The target is a SET domain-containing protein from Menderavirus, possibly just one domain of it: MNDPFYIQKSEVHGRGCFAARKILTGEMIRVAVILVQRDTDSDHLFPWDRENKSICLSAVSLCNSSEKPNLKIIEVNKEHLTKTFRATRDIEPGEEIFLKYRI

The starting binder is a nanobody: QVQLVESGGGLVQAGGSLRLSCTASGRIDDNYVMAWFRQAPGKERDRVSAIAWSDGSTWYHDSVKGRFTISRDNAKNTVYLQMNSLKPEDTAVYYCAAFDTTFRLFEEAKEYWGQGTQVTVSS

In silico complex, binder last:
Amino acid sequence: MNDPFYIQKSEVHGRGCFAARKILTGEMIRVAVILVQRDTDSDHLFPWDRENKSICLSAVSLCNSSEKPNLKIIEVNKEHLTKTFRATRDIEPGEEIFLKYRI
Amino acid sequence: QVQLVESGGGLVQAGGSLRLSCTASGRIDDNYVMAWFRQAPGKERDRVSAIAWSDGSTWYHDSVKGRFTISRDNAKNTVYLQMNSLKPEDTAVYYCAAFDTTFRLFEEAKEYWGQGTQVTVSS
């Protein structure tokens, strides 16, 4: 899977997720996930269900949070083990990708 | 491993033009984003323009949009920055950078930097 993300040092905090090409407003990017046990010690985990958390097989696992995200999760497919993201605006190559995490 | 060599810098009067070149002495493929950065004295290094090797899409900082054009020659592993209507504010050391965006779980893209070329725009 050749998704449009890569990991780089972030000016915001630590490492971040960046666009490897232009991503258009509304463009959807589907990534595969793997499941790990809920008590797994990692900062790259996303919610899944009561027994599991997920790791995206993508740099999107390392997105920093922003109150003004340029990417959103729009679907979690538990049958196919995927997550689908949608760009909220045009994102240019080399631009950092942000999600909005809820605490 | 990629080595980057910039050329084309120099002294020019305001309103003038310069063309920077950056040649890679290694394999550049569709997984690369190439970019120009600049650093003025006492300031942080800022991204000026970028081009995705995969599809040729480009980005420009607002301060250079309409005046600067990034382009590439795939056969020569070369990226160019055409700088028109130069202003004293454009004075900086310009750096070429290459980012290998090949996905590796939890690993940063490898980055390669040139040594920089001085651009000086006089009033």

Numbering runs sequentially along each chain, without an antibody numbering scheme. The nanobody's CDR3 lies against the target's strand residues Y6, I7, Q8, R15 and I55 and its loop residues L57 and S58. CDR1 meets the target's A20, while CDR2 covers K22, E92 and P93, and the nanobody's framework residue R47 hydrogen-bonds to the target's G94 backbone. All the structures and effects that follow are computed, by predicting each complex and judging its interface, and none is measured. Every replacement is made in the nanobody and compared with the working design, the best one so far.

What happens if we begin with T to S at position 102, in CDR3? The modelled interface is essentially unchanged. Neither side chain makes steady contact with the target, so the missing methyl group probably has little to do there. We keep the threonine.

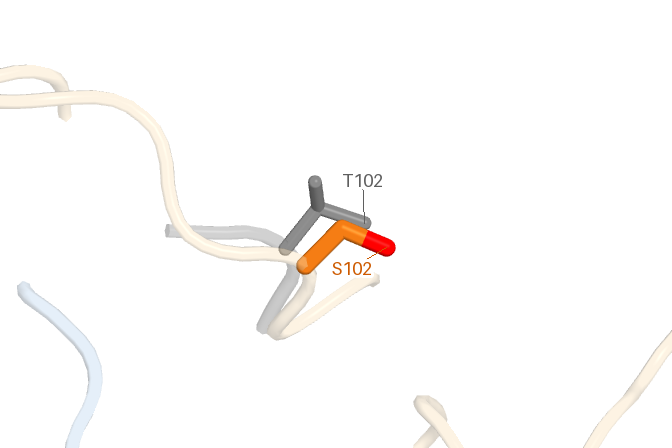
T to S at position 102, with no target residue near enough to draw; close-ups show the old side chain in gray, the new in orange and target residues in blue. Dashes in these pictures mark polar contacts in a single prediction; the text counts only contacts that most of the models share.

What about three replacements together: S to H at position 57 and T to A at position 58, in CDR2, and F to W at position 106, in CDR3? They bring a predicted gain and become part of the working design. H57 trades serine's hydrogen bond to the target's K22 backbone for packing against K22 and P93, while position 58 only grazes the target either way. W106 keeps phenylalanine's backbone hydrogen bond to the target's R15 and its contact with I55, leaves H44, reaches L62, and hydrogen-bonds to the backbone of C56 and S58. Tryptophan's larger ring and polar NH plausibly suit this mix of greasy side chains and exposed backbone, but the step cannot credit any one replacement.

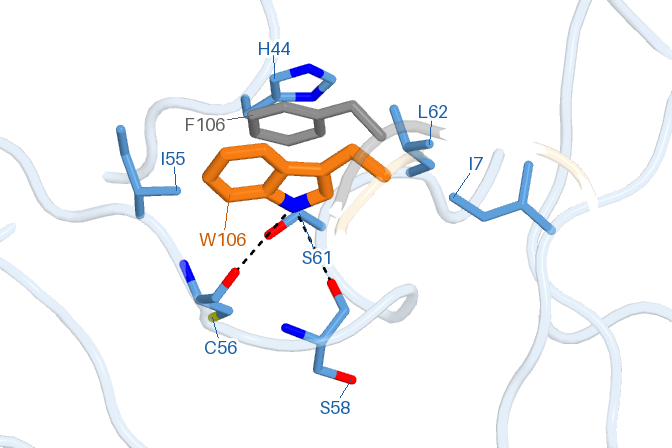
F to W at position 106, among the target's I7, H44, I55, C56, S58, S61 and L62.

How does V to G at position 33, in CDR1, fare? The predicted loss is large, and no reliable binding arrangement emerges. Valine rests against the target's A20. Glycine removes that side chain and loosens the backbone, either of which could be responsible. V33 stays.

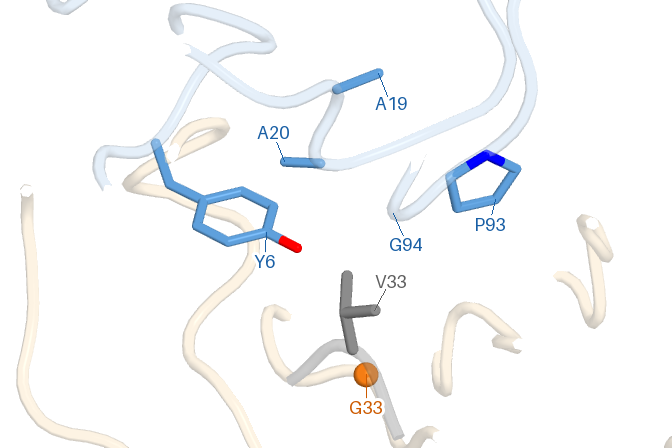
V to G at position 33, overlaid on the earlier design's pose near the target's Y6, A19, A20, P93 and G94.

And F to W at position 99, in CDR3? The modelled interface deteriorates sharply, leaving the nanobody's placement uncertain. Phenylalanine sits against the target's Y6 and Q8, where the bulkier double ring may simply not fit. We set the replacement aside.

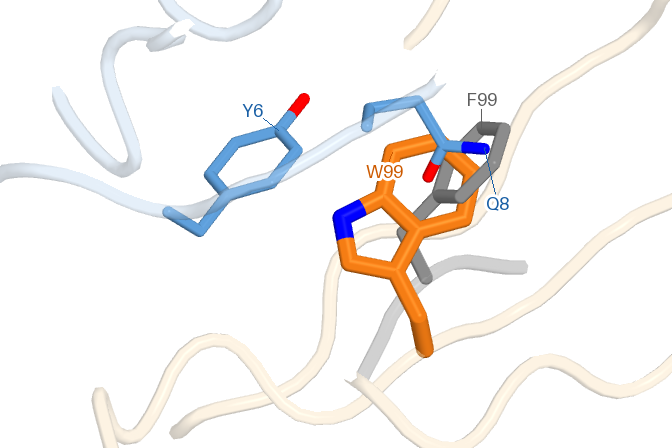
F to W at position 99, beside the target's Y6 and Q8.

What follows from F to N at position 103, also in CDR3? The modelled interface improves, and N103 joins the working design. Phenylalanine lay against the target's L57 and S58, whereas asparagine has no steady partner, so local contacts do not explain the gain. Elsewhere, the nanobody's R47 forms a salt bridge with the target's E11, and the nanobody's D46 is no longer close to that like charge. Perhaps removing the ring lets the nanobody settle with its charges better matched.

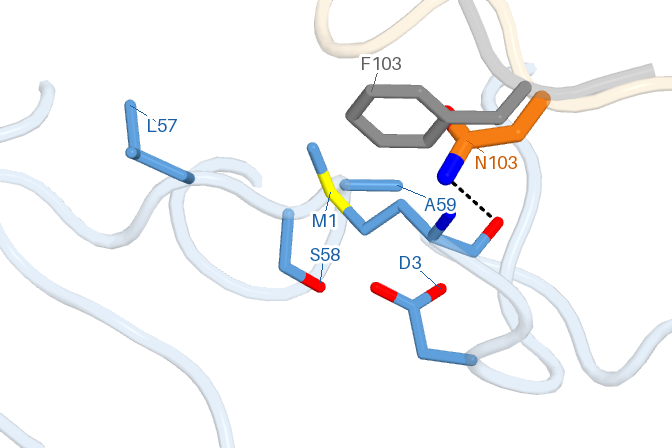
F to N at position 103, near the target's M1, D3, L57, S58 and A59.

Suppose we combine A to V at position 52, in CDR2, with T to M at position 101 and W to T at position 106, in CDR3? The result is a large predicted loss, with no dependable model of the complex, and all three are dropped. In the working design, A52 touches the target's P93, T101 touches Y6 and A20, and W106 spans I55, L57 and L62. Larger residues might crowd the first two sites, and threonine could hardly cover the third, but we cannot separate these effects.

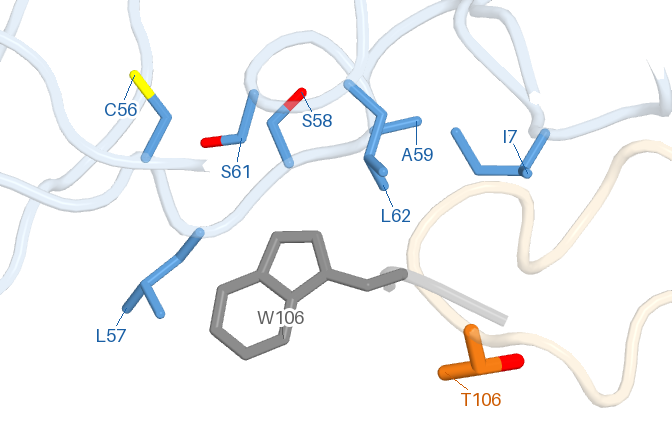
W to T at position 106, overlaid on the earlier design's pose with the target's I7, C56, L57, S58, A59, S61 and L62.

Where does H to Q at position 57 leave us? The prediction is about level. Glutamine lies against the target's K22 and P93 just as histidine does, which suggests that a polar side chain of similar reach serves without a ring. H57 remains.

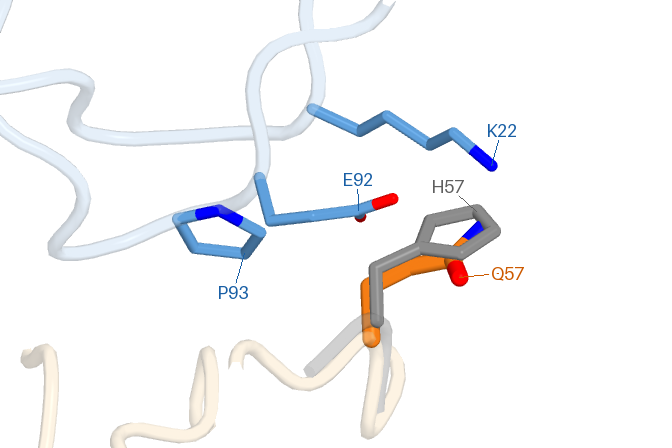
H to Q at position 57, beside the target's K22, E92 and P93.

What do we get from A to T at position 50, in CDR2, together with F to M at position 99 and L to H at position 105, in CDR3? A predicted loss, so none is kept. Where alanine hardly reached the target, T50 hydrogen-bonds to its P93 backbone and touches G94. M99 still meets Y6 and Q8, and the nanobody's R47 and E111 gain hydrogen bonds to the target's K9 backbone and Q8, respectively. However, H105 only brushes the target's L57, which leucine packed against, and the nanobody's W106 loses its hold on R15, C56 and L57. That weakened patch may outweigh the new bonds, though no single replacement can be blamed.

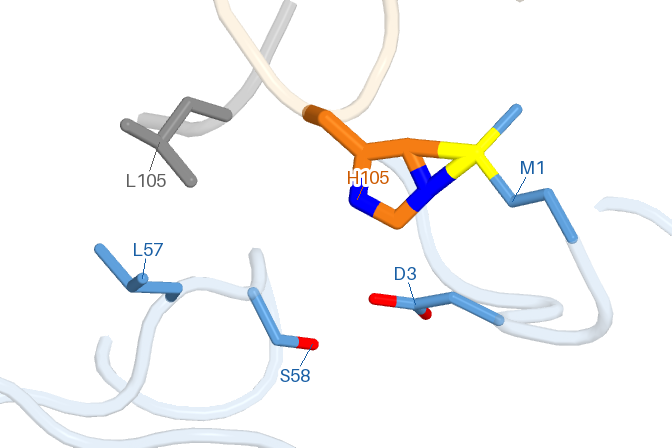
L to H at position 105, near the target's M1, D3, L57 and S58.

What is the effect of A to Y at position 109, in CDR3? The predicted loss is severe, and the nanobody finds no convincing position on the target. Alanine tucks against the target's Y6 while its backbone hydrogen-bonds to that of I7. Such pairing holds the chains close, probably too close for a tyrosine. We stay with alanine.

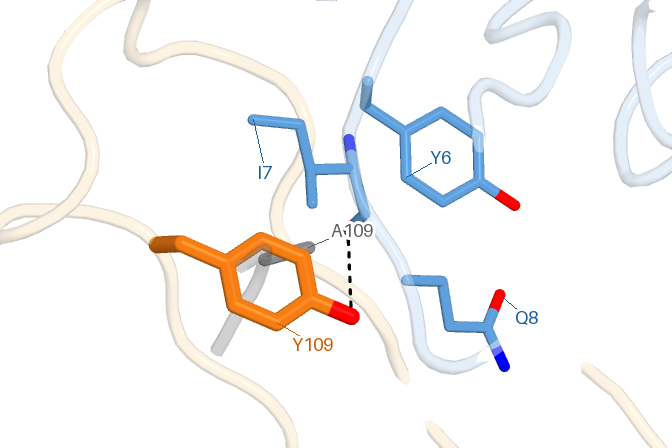
A to Y at position 109, beside the target's Y6, I7 and Q8.

How about its neighbour, with E to V at position 108? The modelled interface deteriorates. Glutamate lies against the target's I7 and R15, but valine reaches only I7, and a new contact between the nanobody's V33 and the target's Y6 does not compensate. A long, negative side chain plausibly suits the positive arginine better, so E108 is retained.

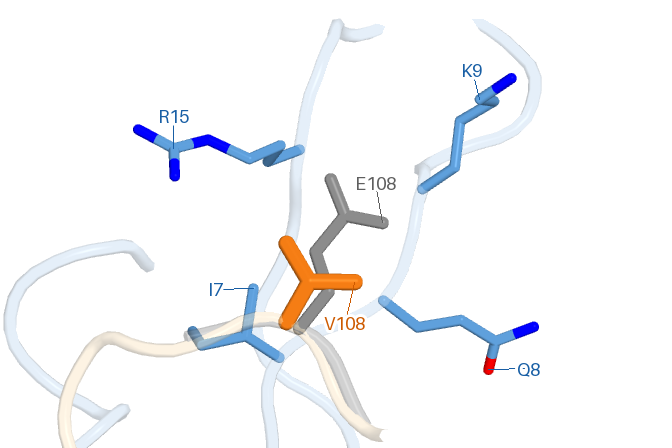
E to V at position 108, with the target's I7, Q8, K9 and R15.

What does F to I at position 99 do? It yields a predicted gain, and we carry it forward. Isoleucine meets the target's Y6 and Q8 as phenylalanine did. In addition, the nanobody's R47 hydrogen-bonds to the target's K9 backbone, and its E111 packs against and hydrogen-bonds to Q8. These contacts also appeared in the step containing M99, so a side chain slimmer than an aromatic ring may let the surrounding residues close in.

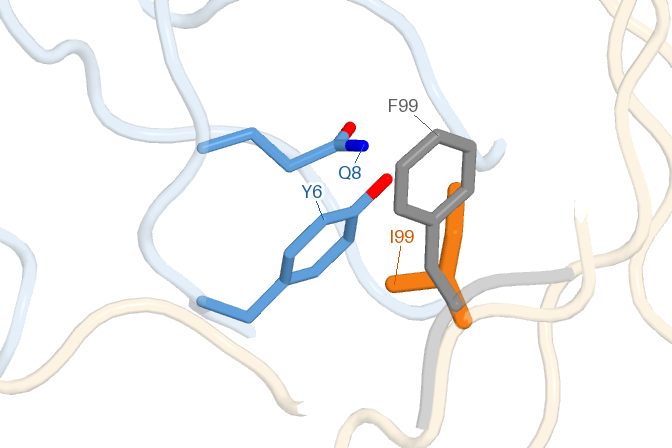
F to I at position 99, beside the target's Y6 and Q8.

What comes of A to Y at position 52? The modelled interface deteriorates badly, and no trustworthy arrangement is found. Alanine sits against the target's P93, apparently with little room to spare, a reading that also fits the earlier step containing V52. Alanine stays.

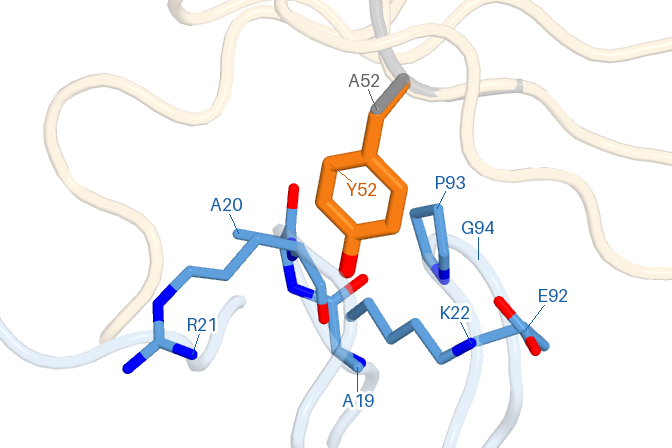
A to Y at position 52, overlaid on the earlier design's pose among the target's A19, A20, R21, K22, E92, P93 and G94.

Now consider L to N at position 105: how does it compare? It gives a large predicted loss and is discarded. Leucine makes a hydrophobic contact with the target's L57, while asparagine holds nothing steadily, and the nanobody's adjacent W106 slips off the target's L62. As the step containing H105 also suggested, leucine may both supply its own contact and steady the tryptophan.

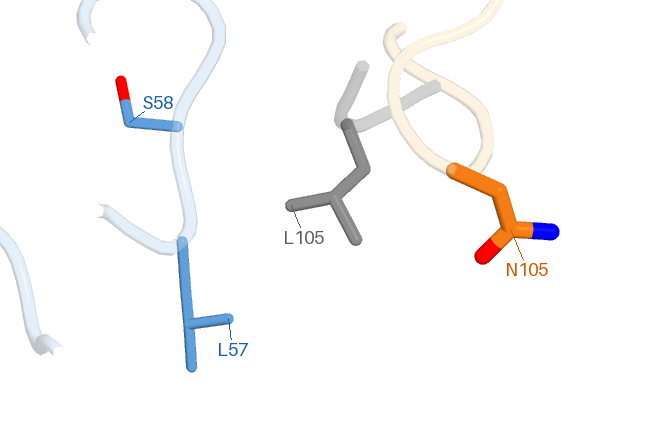
L to N at position 105, near the target's L57 and S58.

What if we make A to M at position 50? Here the modelled interface deteriorates greatly. Methionine packs against the target's G94, which alanine only skims. Yet the nanobody's R47 gives up its hydrogen bonds to K9 and E11 and its salt bridge with E11, bonding to the G94 backbone instead. The added bulk seems to buy a small contact at the price of a polar network, and we keep A50.

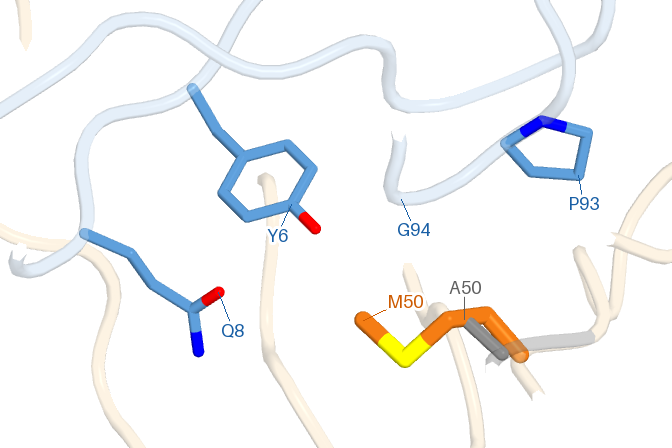
A to M at position 50, with the target's Y6, Q8, P93 and G94.

How do three CDR3 replacements work together: I to V at position 99, T to S at position 101 and E to R at position 107? They produce a heavy predicted loss, with no credible placement of the nanobody, and are not adopted. The first two trim side chains that rest on the target's Y6 and Q8, and Y6 and A20, respectively. The third reverses a charge that barely reaches the target's I7. Thinner packing around Y6 is a possible cause, but the charge change cannot be excluded.

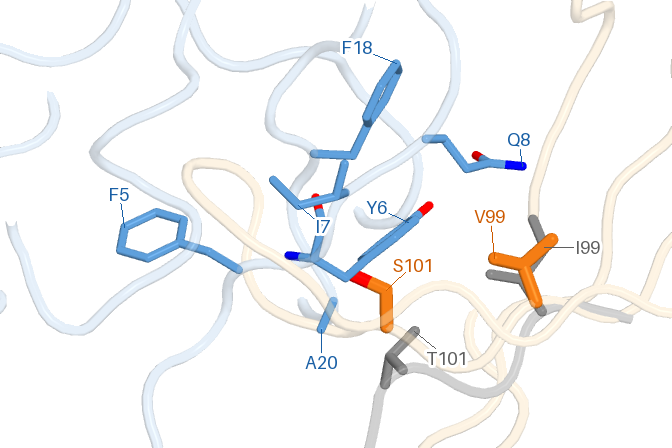
I to V at position 99 and T to S at position 101, overlaid on the earlier design's pose with the target's F5, Y6, I7, Q8, F18 and A20.

And what of A to N at position 58 and W to K at position 59, in CDR2, with N to Q at position 103? The modelled interface deteriorates markedly, so the working design stands. Positions 58 and 103 remain at the fringe of the interface. K59 lies against the target's E92 and E95, as tryptophan did, but forms no salt bridge despite its opposite charge. Meanwhile the nanobody's R47 loses its hydrogen bond to K9 and salt bridge with E11, and its I99 leaves Q8. Tryptophan's broad face may help hold the nanobody in place, though this step does not isolate it.

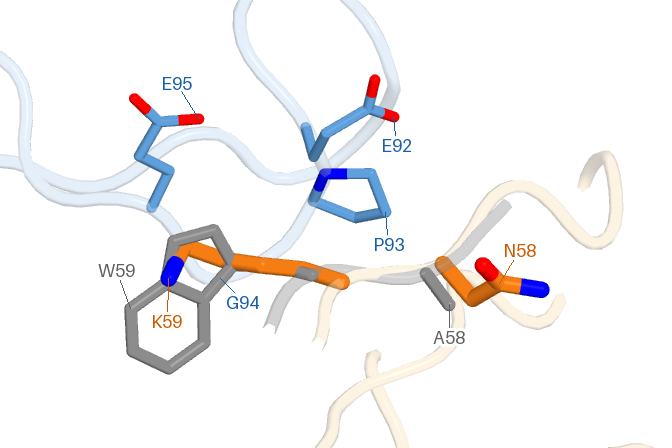
W to K at position 59 and A to N at position 58, near the target's E92, P93, G94 and E95.

The best design overall therefore carries H57, A58, I99, N103 and W106, and shows a large predicted gain over the start, with a confidently modelled interface: QVQLVESGGGLVQAGGSLRLSCTASGRIDDNYVMAWFRQAPGKERDRVSAIAWSDGHAWYHDSVKGRFTISRDNAKNTVYLQMNSLKPEDTAVYYCAAIDTTNRLWEEAKEYWGQGTQVTVSS

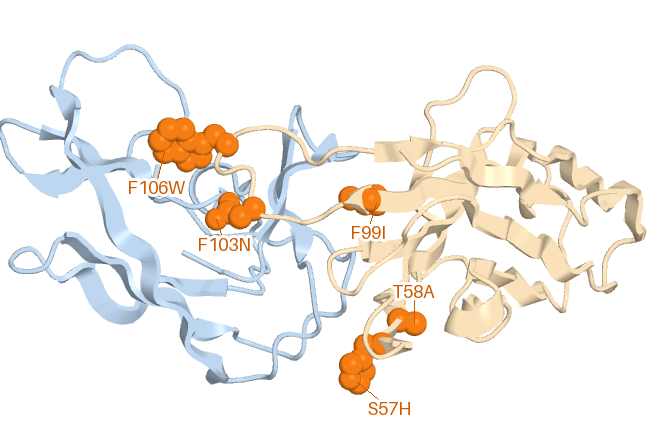
The whole final complex, with the target in pale blue, the nanobody in pale orange and side chains that differ from the start as orange spheres.

So what does this target want from a binder? Along its strand from Y6 to Q8, the predictions favor close packing: isoleucine at nanobody position 99 over an aromatic ring, threonine retained at 101, and a small alanine at 109, where the backbones pair. Around the target's I55, L57 and L62, they favor hydrophobic L105 beside W106, which also hydrogen-bonds to the target's backbone. The favored polar partners are the nanobody's E108 by the target's R15, E111 at Q8, and R47 at K9 and E11.

Across the target's A20, K22 and E92 to E95, the predictions favor keeping the nanobody's V33, small residues at 50 and 52, histidine or glutamine at 57 and, less certainly, W59. Position 102 accepts serine or threonine, and 103 does better with asparagine than phenylalanine. The predictions count against bulk at 50, 52 and 109, tryptophan at 99, glycine at 33, a polar residue at 105, valine at 108, and new contacts that come at the expense of those made by R47 or W106.